Design review of a minibinder against a MarR family regulator

The target is a MarR family transcriptional regulator from Alphaproteobacteria, possibly a single domain of the full protein.

Target sequence: MDQLKSIFELRDMLHMMERDIGLDRLSRAERDVLLAAHALTSVPGAPVQSEQIRSHRLVREIAQATFHRTLKSLLTLGLLERAGGSKAKHYVVCFDPAAK

The site runs along a helix near the target's N-terminus, where a nonpolar stripe is bordered by charged side chains, and extends onto neighbouring helices and loops. The binder, 90 residues long, covers it with its second and third helices and its C-terminal loop.

Starting design: SALEEMQGFADQLRAIAAAADGMTKKELGEAIARLLQAAKASILRNYNDLKRKGEMFPVIALINPAIDFQRDTEALMVKYGLMTEEEASQ

In silico complex, binder last:
Amino acid sequence: MDQLKSIFELRDMLHMMERDIGLDRLSRAERDVLLAAHALTSVPGAPVQSEQIRSHRLVREIAQATFHRTLKSLLTLGLLERAGGSKAKHYVVCFDPAAK
Amino acid sequence: SALEEMQGFADQLRAIAAAADGMTKKELGEAIARLLQAAKASILRNYNDLKRKGEMFPVIALINPAIDFQRDTEALMVKYGLMTEEEASQ
């Protein structure tokens, strides 16, 4: 049995999949926060509160400082936008795979 | 579902890991190779199916646990001498 060949084939396949959908530039925390925000989005374009994202099962084990840096990174990348009033931290997911 | 299949592979890896001390390197390598080929086929099929349907967030949700499975498998292989640390860090 060729377990070393098999693990390298799996690694290569996953790497190609990540590049195909643009994930190779995102940290694990960035992916998890983005997935949480998407899961919490009721309809496309609907804002989601920072506290809701923070409490999501994908995100709540992430250190608070890492969560805030991750939000900032996703805003810089254009995958989230700020929405809502100046006092409420609401975000809109801007990654629309259906647009492709 | 794609995530249920991926959870099943993760469960099988944990079962192999729990039994690994009682296996020869050859037996362990063969069990891992069979699991890896099954997981690879499942991931590829589900990835292509989800992409064809335009369901990109479910694709993202599949890829993360698939990477965890790959890394956990590499860790098991390193522990039992089936893979070197250098190979795992590539």

All structures and outcomes here are predictions from a structural model, plausible but never measured. Each step makes two mutations in the working design, the best binder so far. Residues belong to the binder unless identified as the target's.

Step 1. E to D at position 30 and I to R at position 67 leave predicted affinity about the same, and neither is kept. In helix 2, the shorter D30 loses touch with target M1. In helix 3, R67 forms a salt bridge to target E18, which isoleucine only lay against, and reaches target L14. N64 loses its hydrogen bond to target R31, so gains and losses may cancel.

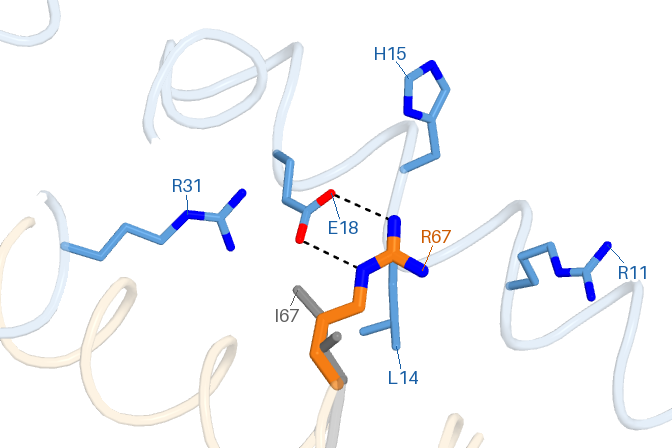
I to R at position 67, with the old side chain gray, the new one orange and target R11, L14, H15, E18 and R31 blue. These views use one predicted model apiece and draw its polar contacts as dashes; the text follows the consensus of the predictions, so the two can differ.

Step 2. Y to F at position 47 and I to V at position 60 give a predicted gain, and both enter the working design. Lacking the hydroxyl, F47 rests against target D20 instead of hydrogen bonding to it, and still covers target M17 and I21. Position 60 trades target L23 and L35 for target H38 and P97, keeping target F95, while F57 gains target T41 and P44. The smaller valine may let helix 3 settle differently, though either mutation could be responsible.

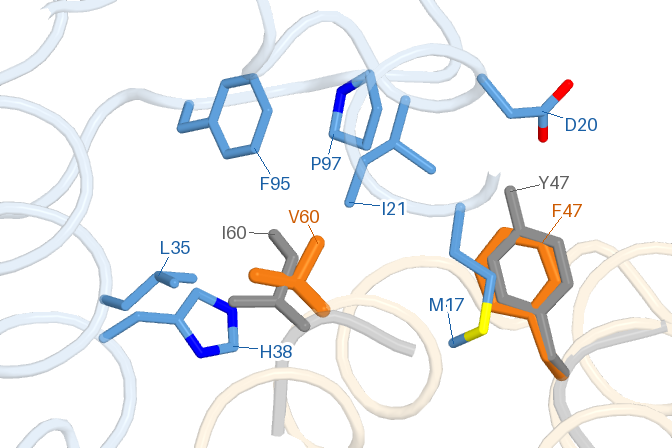
I to V at position 60 and Y to F at position 47, with the old binder laid onto the new pose, near target M17, D20, I21, H38, F95 and P97.

Step 3. L to R at position 36 and M to R at position 56 cause a large predicted loss and are discarded. L36 lies against target S6 and I7, and M56 against target P97 and A98. The mutant cannot be placed reliably on the target, so its contacts are unknown. Long, charged side chains plausibly fit poorly at one or both of these largely nonpolar spots.

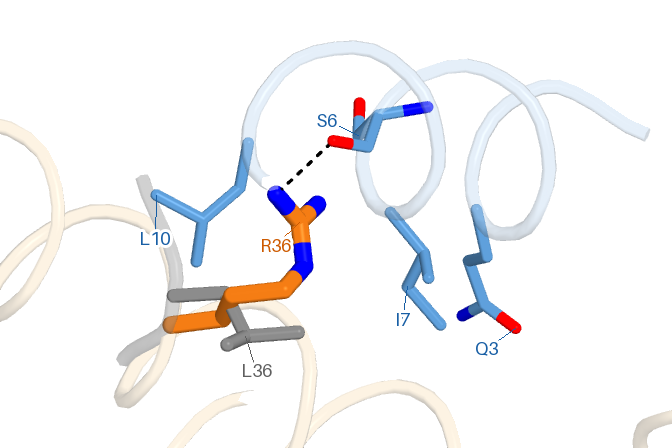
L to R at position 36, beside target Q3, S6, I7 and L10.

Step 4. With V to T at position 60 and A to I at position 66, the prediction hardly moves, and the working design stands. Threonine, similar in shape to valine, keeps target H38 and F95 and exchanges target P97 for target I21. I66 adds target M17 to alanine's contact with target L14. The extra packing brings no evident net benefit in this pairing.

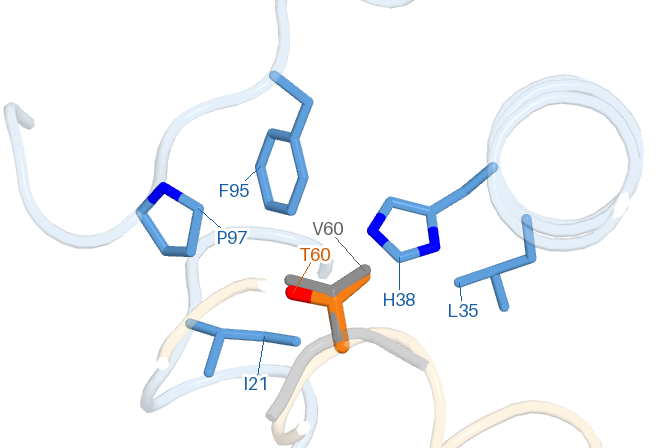
V to T at position 60, among target I21, L35, H38, F95 and P97.

Step 5. F to Y at position 47 and I to Q at position 67 come out behind in the prediction and are dropped. Y47 regains the hydrogen bond to target D20 but loses target I21. Q67 hydrogen bonds to target E18 and R31, which isoleucine only grazes. Meanwhile F57 leaves target T41 and P44, and V60 leaves target H38. The new polar bonds, which compete with water, may not repay the lost packing.

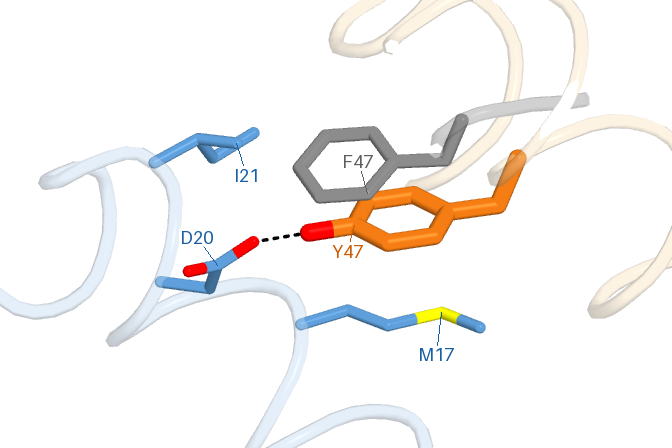
F to Y at position 47, facing target M17, D20 and I21.

Step 6. After L to H at position 44 and D to L at position 72, predicted affinity falls, so neither is retained. Histidine touches target M13 as leucine does. L72, however, cannot replace the aspartate's salt bridge to target R57, and the nearby bridge from R71 to target D32 also disappears. Disruption of this charged patch is a likely cause, although the histidine may contribute.

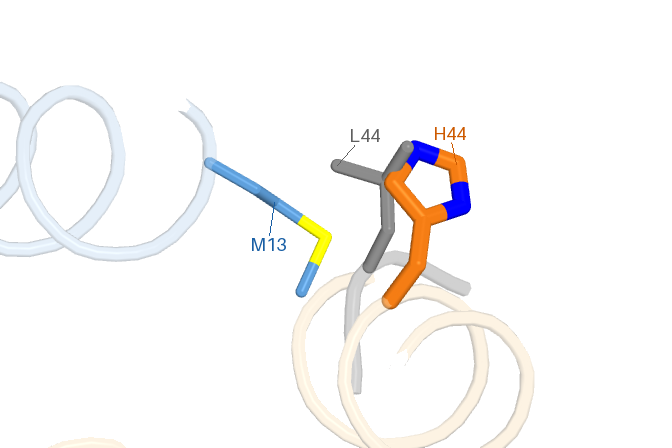
L to H at position 44, next to target M13.

Step 7. F to L at position 57 and A to I at position 88 are predicted to weaken binding and are set aside. The phenylalanine ring spans target H38, T41 and P44, whereas leucine only brushes target L35 and H38. Other helix 3 contacts, with target L35, R57 and L58, are lost too. Position 88 goes from skimming target R11 to a backbone hydrogen bond with it, apparently too little to compensate.

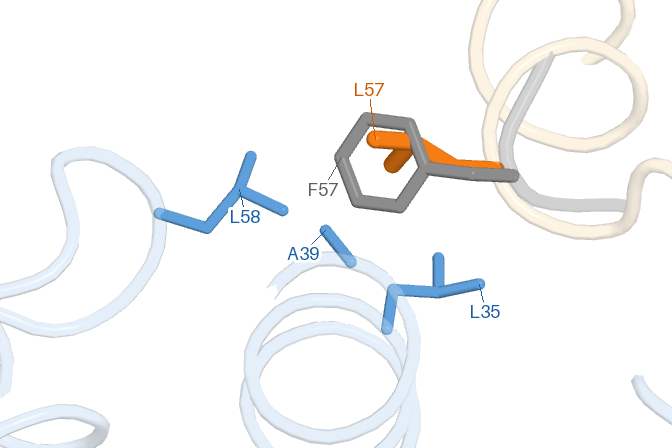
F to L at position 57, with the old binder laid onto the new pose, near target L35, A39 and L58.

Step 8. L to Y at position 36 and L to A at position 82 have a roughly neutral predicted effect and are not adopted. Y36 keeps target S6 and I7, reaches target L10 and hydrogen bonds to the backbone of target I7 and L10. A82 gives up target Q3 and scarcely meets target L4. With I32 and F69 also losing packing, the result looks like an even trade.

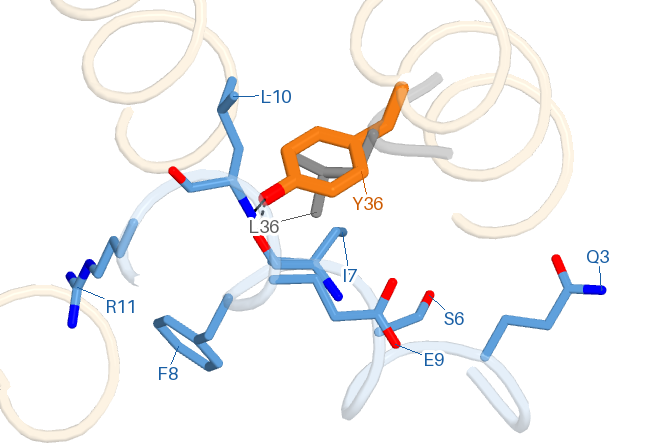
L to Y at position 36, along the target helix around S6, I7 and L10.

Step 9. F to Y at position 47 and P to Y at position 58 produce a predicted loss, leaving the working design as it is. Y47 again hydrogen bonds to target D20, this time keeping target M17 and I21. Y58 reaches target P44, where proline has no lasting contact. Further along, I63, N64 and D68 lose packing against target L35, L58 and R57 respectively, suggesting that helix 3 sits less well.

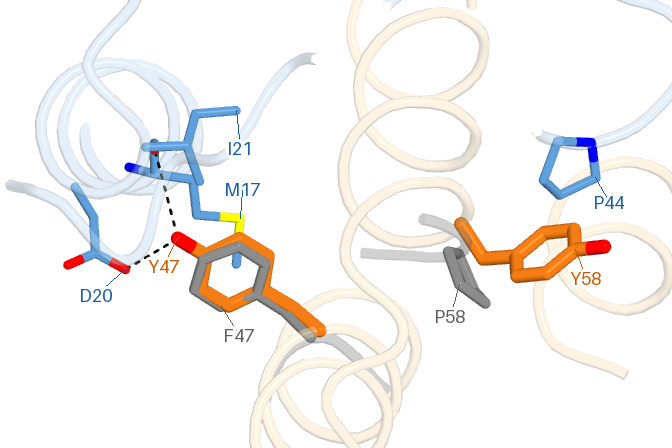
F to Y at position 47 and P to Y at position 58, with target M17, D20, I21 and P44.

Step 10. L to I at position 44 and A to S at position 66 finish about level in the prediction, and neither is carried forward. Position 44 still touches target M13, and position 66 still touches target L14. The salt bridge from R71 to target D32 disappears without clear cost, which suggests that its loss is not the main problem in step 6.

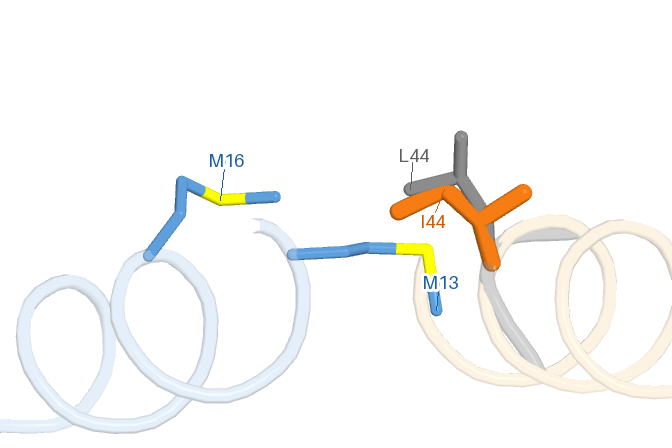
L to I at position 44, beside target M13 and M16.

Step 11. For A to K at position 33 and K to F at position 51, the predicted effect is negative, and both are rejected. K33 retains alanine's contacts with target D2 and Q3, but nearby Q37 loses its hydrogen bonds to target S6 and E9. F51 replaces a salt bridge to target D20 with packing against target I21, which I63 no longer touches. Polar losses at either end of helix 2 could account for the result.

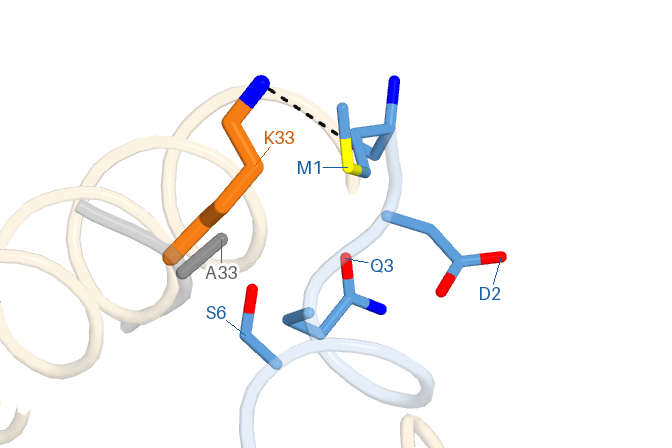
A to K at position 33, near target M1, D2, Q3 and S6.

Step 12. K to H at position 40 and F to Y at position 47 lower predicted affinity and are not kept. H40 preserves packing against target E9, L10 and M13 but lacks lysine's salt bridge to target E9. Y47 hydrogen bonds to target D20 and loses target I21. All three returns to tyrosine have now fallen behind, each with a different partner, which points to a preference for phenylalanine without isolating it.

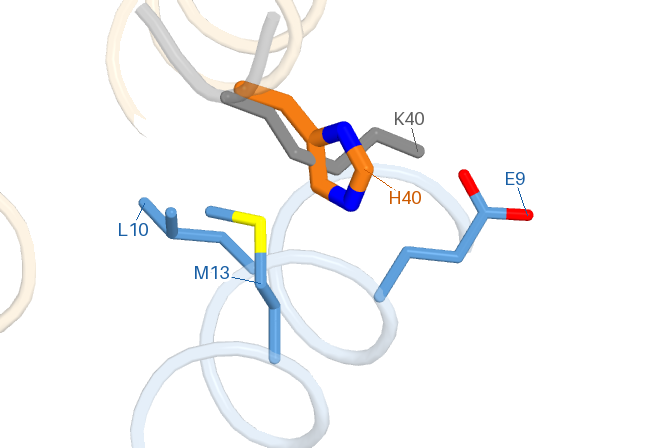
K to H at position 40, facing target E9, L10 and M13.

Step 13. A to V at position 10 and A to V at position 66 yield a large predicted gain, and both join the working design. V10, in helix 1, has no steady target contact, just like the alanine it replaces. Position 66 stays on target L14, which I67 now packs against in place of Q70. These small changes do not explain so large an effect. V10 might improve the binder's own packing, or V66 might fit better than the smaller alanine and serine or the larger isoleucine.

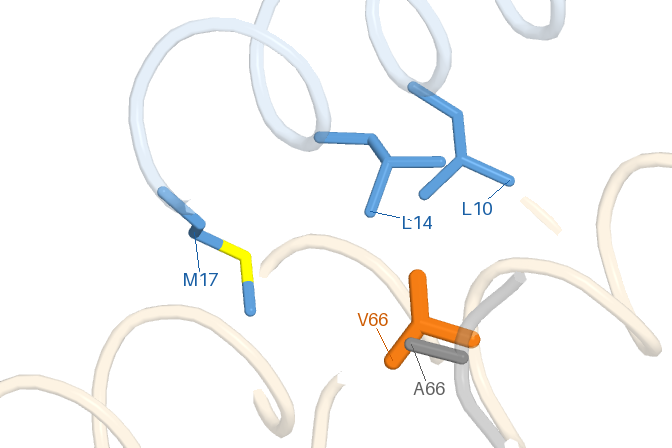
A to V at position 66, beside target L10, L14 and M17.

Step 14. With D to H at position 72 and M to E at position 83, predicted affinity falls sharply, and the pair is discarded. H72 loses the salt bridge to target R57. Methionine nestles among target L4, I7 and F8, while glutamate only skims target L4, and E87 loses its hold on target F8 and R11. A charge facing this nonpolar patch probably loosens the loop, although the broken salt bridge may share the blame.

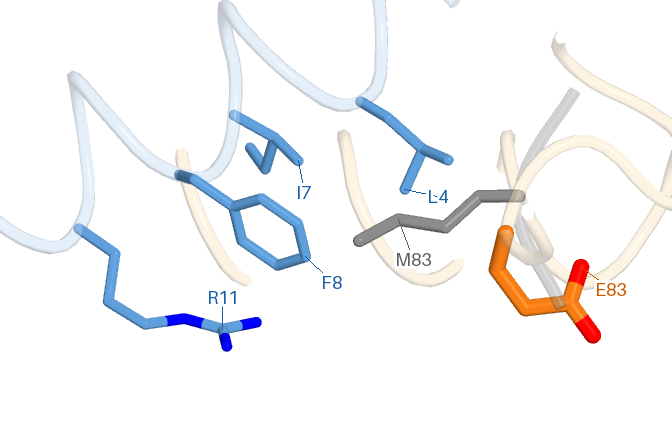
M to E at position 83, near target L4, I7, F8 and R11.

Step 15. F to L at position 57 and E to R at position 87 come out far behind in the prediction, so the working design is unchanged. L57 again loses target T41 and P44 and hardly reaches target H38. R87 keeps target F8 and the backbone hydrogen bond to target R11 but loses target L4. The salt bridge from D68 to target R57 also breaks. Placing a positive charge near target R11 may compound the loss of the ring.

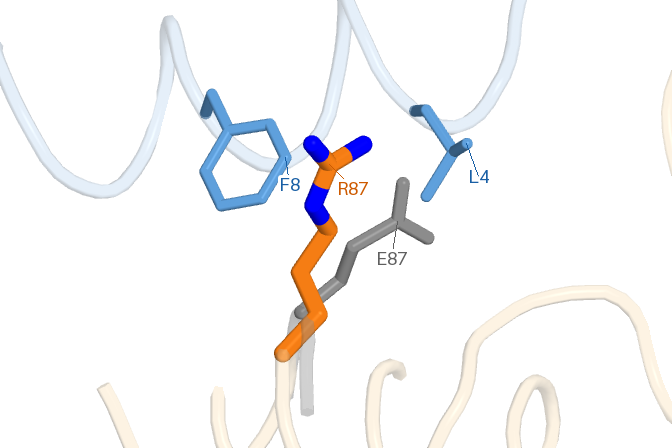
E to R at position 87, next to target L4 and F8.

Step 16. Q to N at position 37 and K to A at position 40 make little difference to predicted binding and are not taken up. The shorter N37 keeps the hydrogen bond to target S6 but not the one to target E9. A40 still touches target M13 and gives up the salt bridge to target E9. Those bonds to the glutamate seem dispensable, making tyrosine the stronger suspect in step 12.

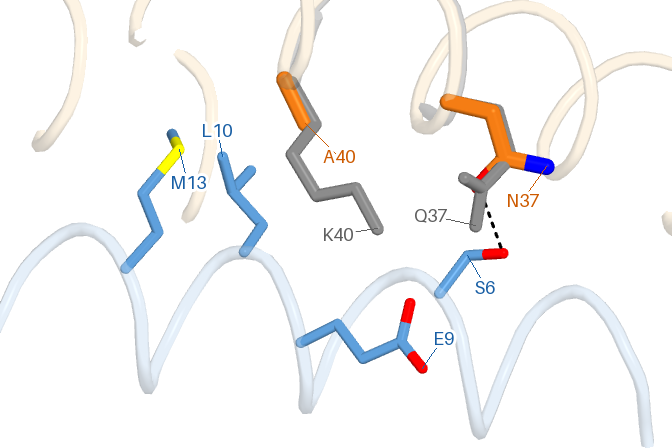
K to A at position 40 and Q to N at position 37, with target S6, E9, L10 and M13.

The best design overall is the one from step 13, a large predicted gain over the start. It carries A to V at position 10, Y to F at position 47, I to V at position 60 and A to V at position 66.

Final design: SALEEMQGFVDQLRAIAAAADGMTKKELGEAIARLLQAAKASILRNFNDLKRKGEMFPVVALINPVIDFQRDTEALMVKYGLMTEEEASQ

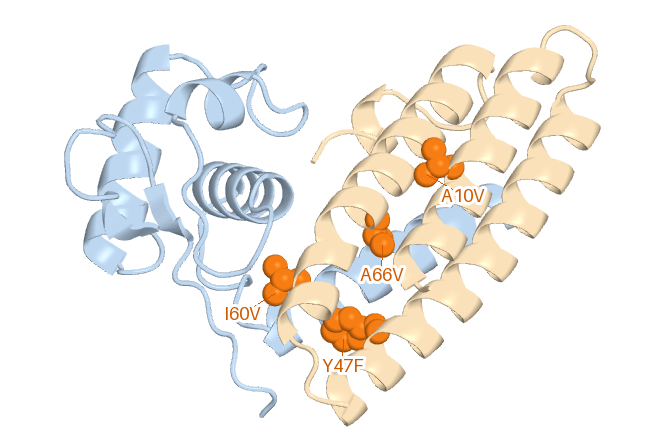
The whole final complex, with the target pale blue, the binder pale orange and the side chains that differ from the start shown as orange spheres.

The predictions favor nonpolar coverage of the target's first helix: M77 and M83 around target L4 and I7, L36 on target I7, V66 and I67 on target L14, and F47 and I63 over target M17 and I21. Beside target H38, they favor an aromatic ring at position 57 and a compact branched side chain at position 60. Valine at position 10 is worth keeping alongside V66. Because every mutation comes paired, these single-position preferences are inferences.

Among polar contacts, the predictions favor retaining the acidic D68 and D72 opposite target R57, and possibly K51 opposite target D20. Bonds to target E9 and D32 appear optional. The changes to avoid, by the same predictions, are new charges at the nonpolar positions 36, 56 and 83, arginine at 87, leucine at 57 and tyrosine at 47. On this target, the modelled outcomes favor preserving close nonpolar packing over adding hydrogen bonds.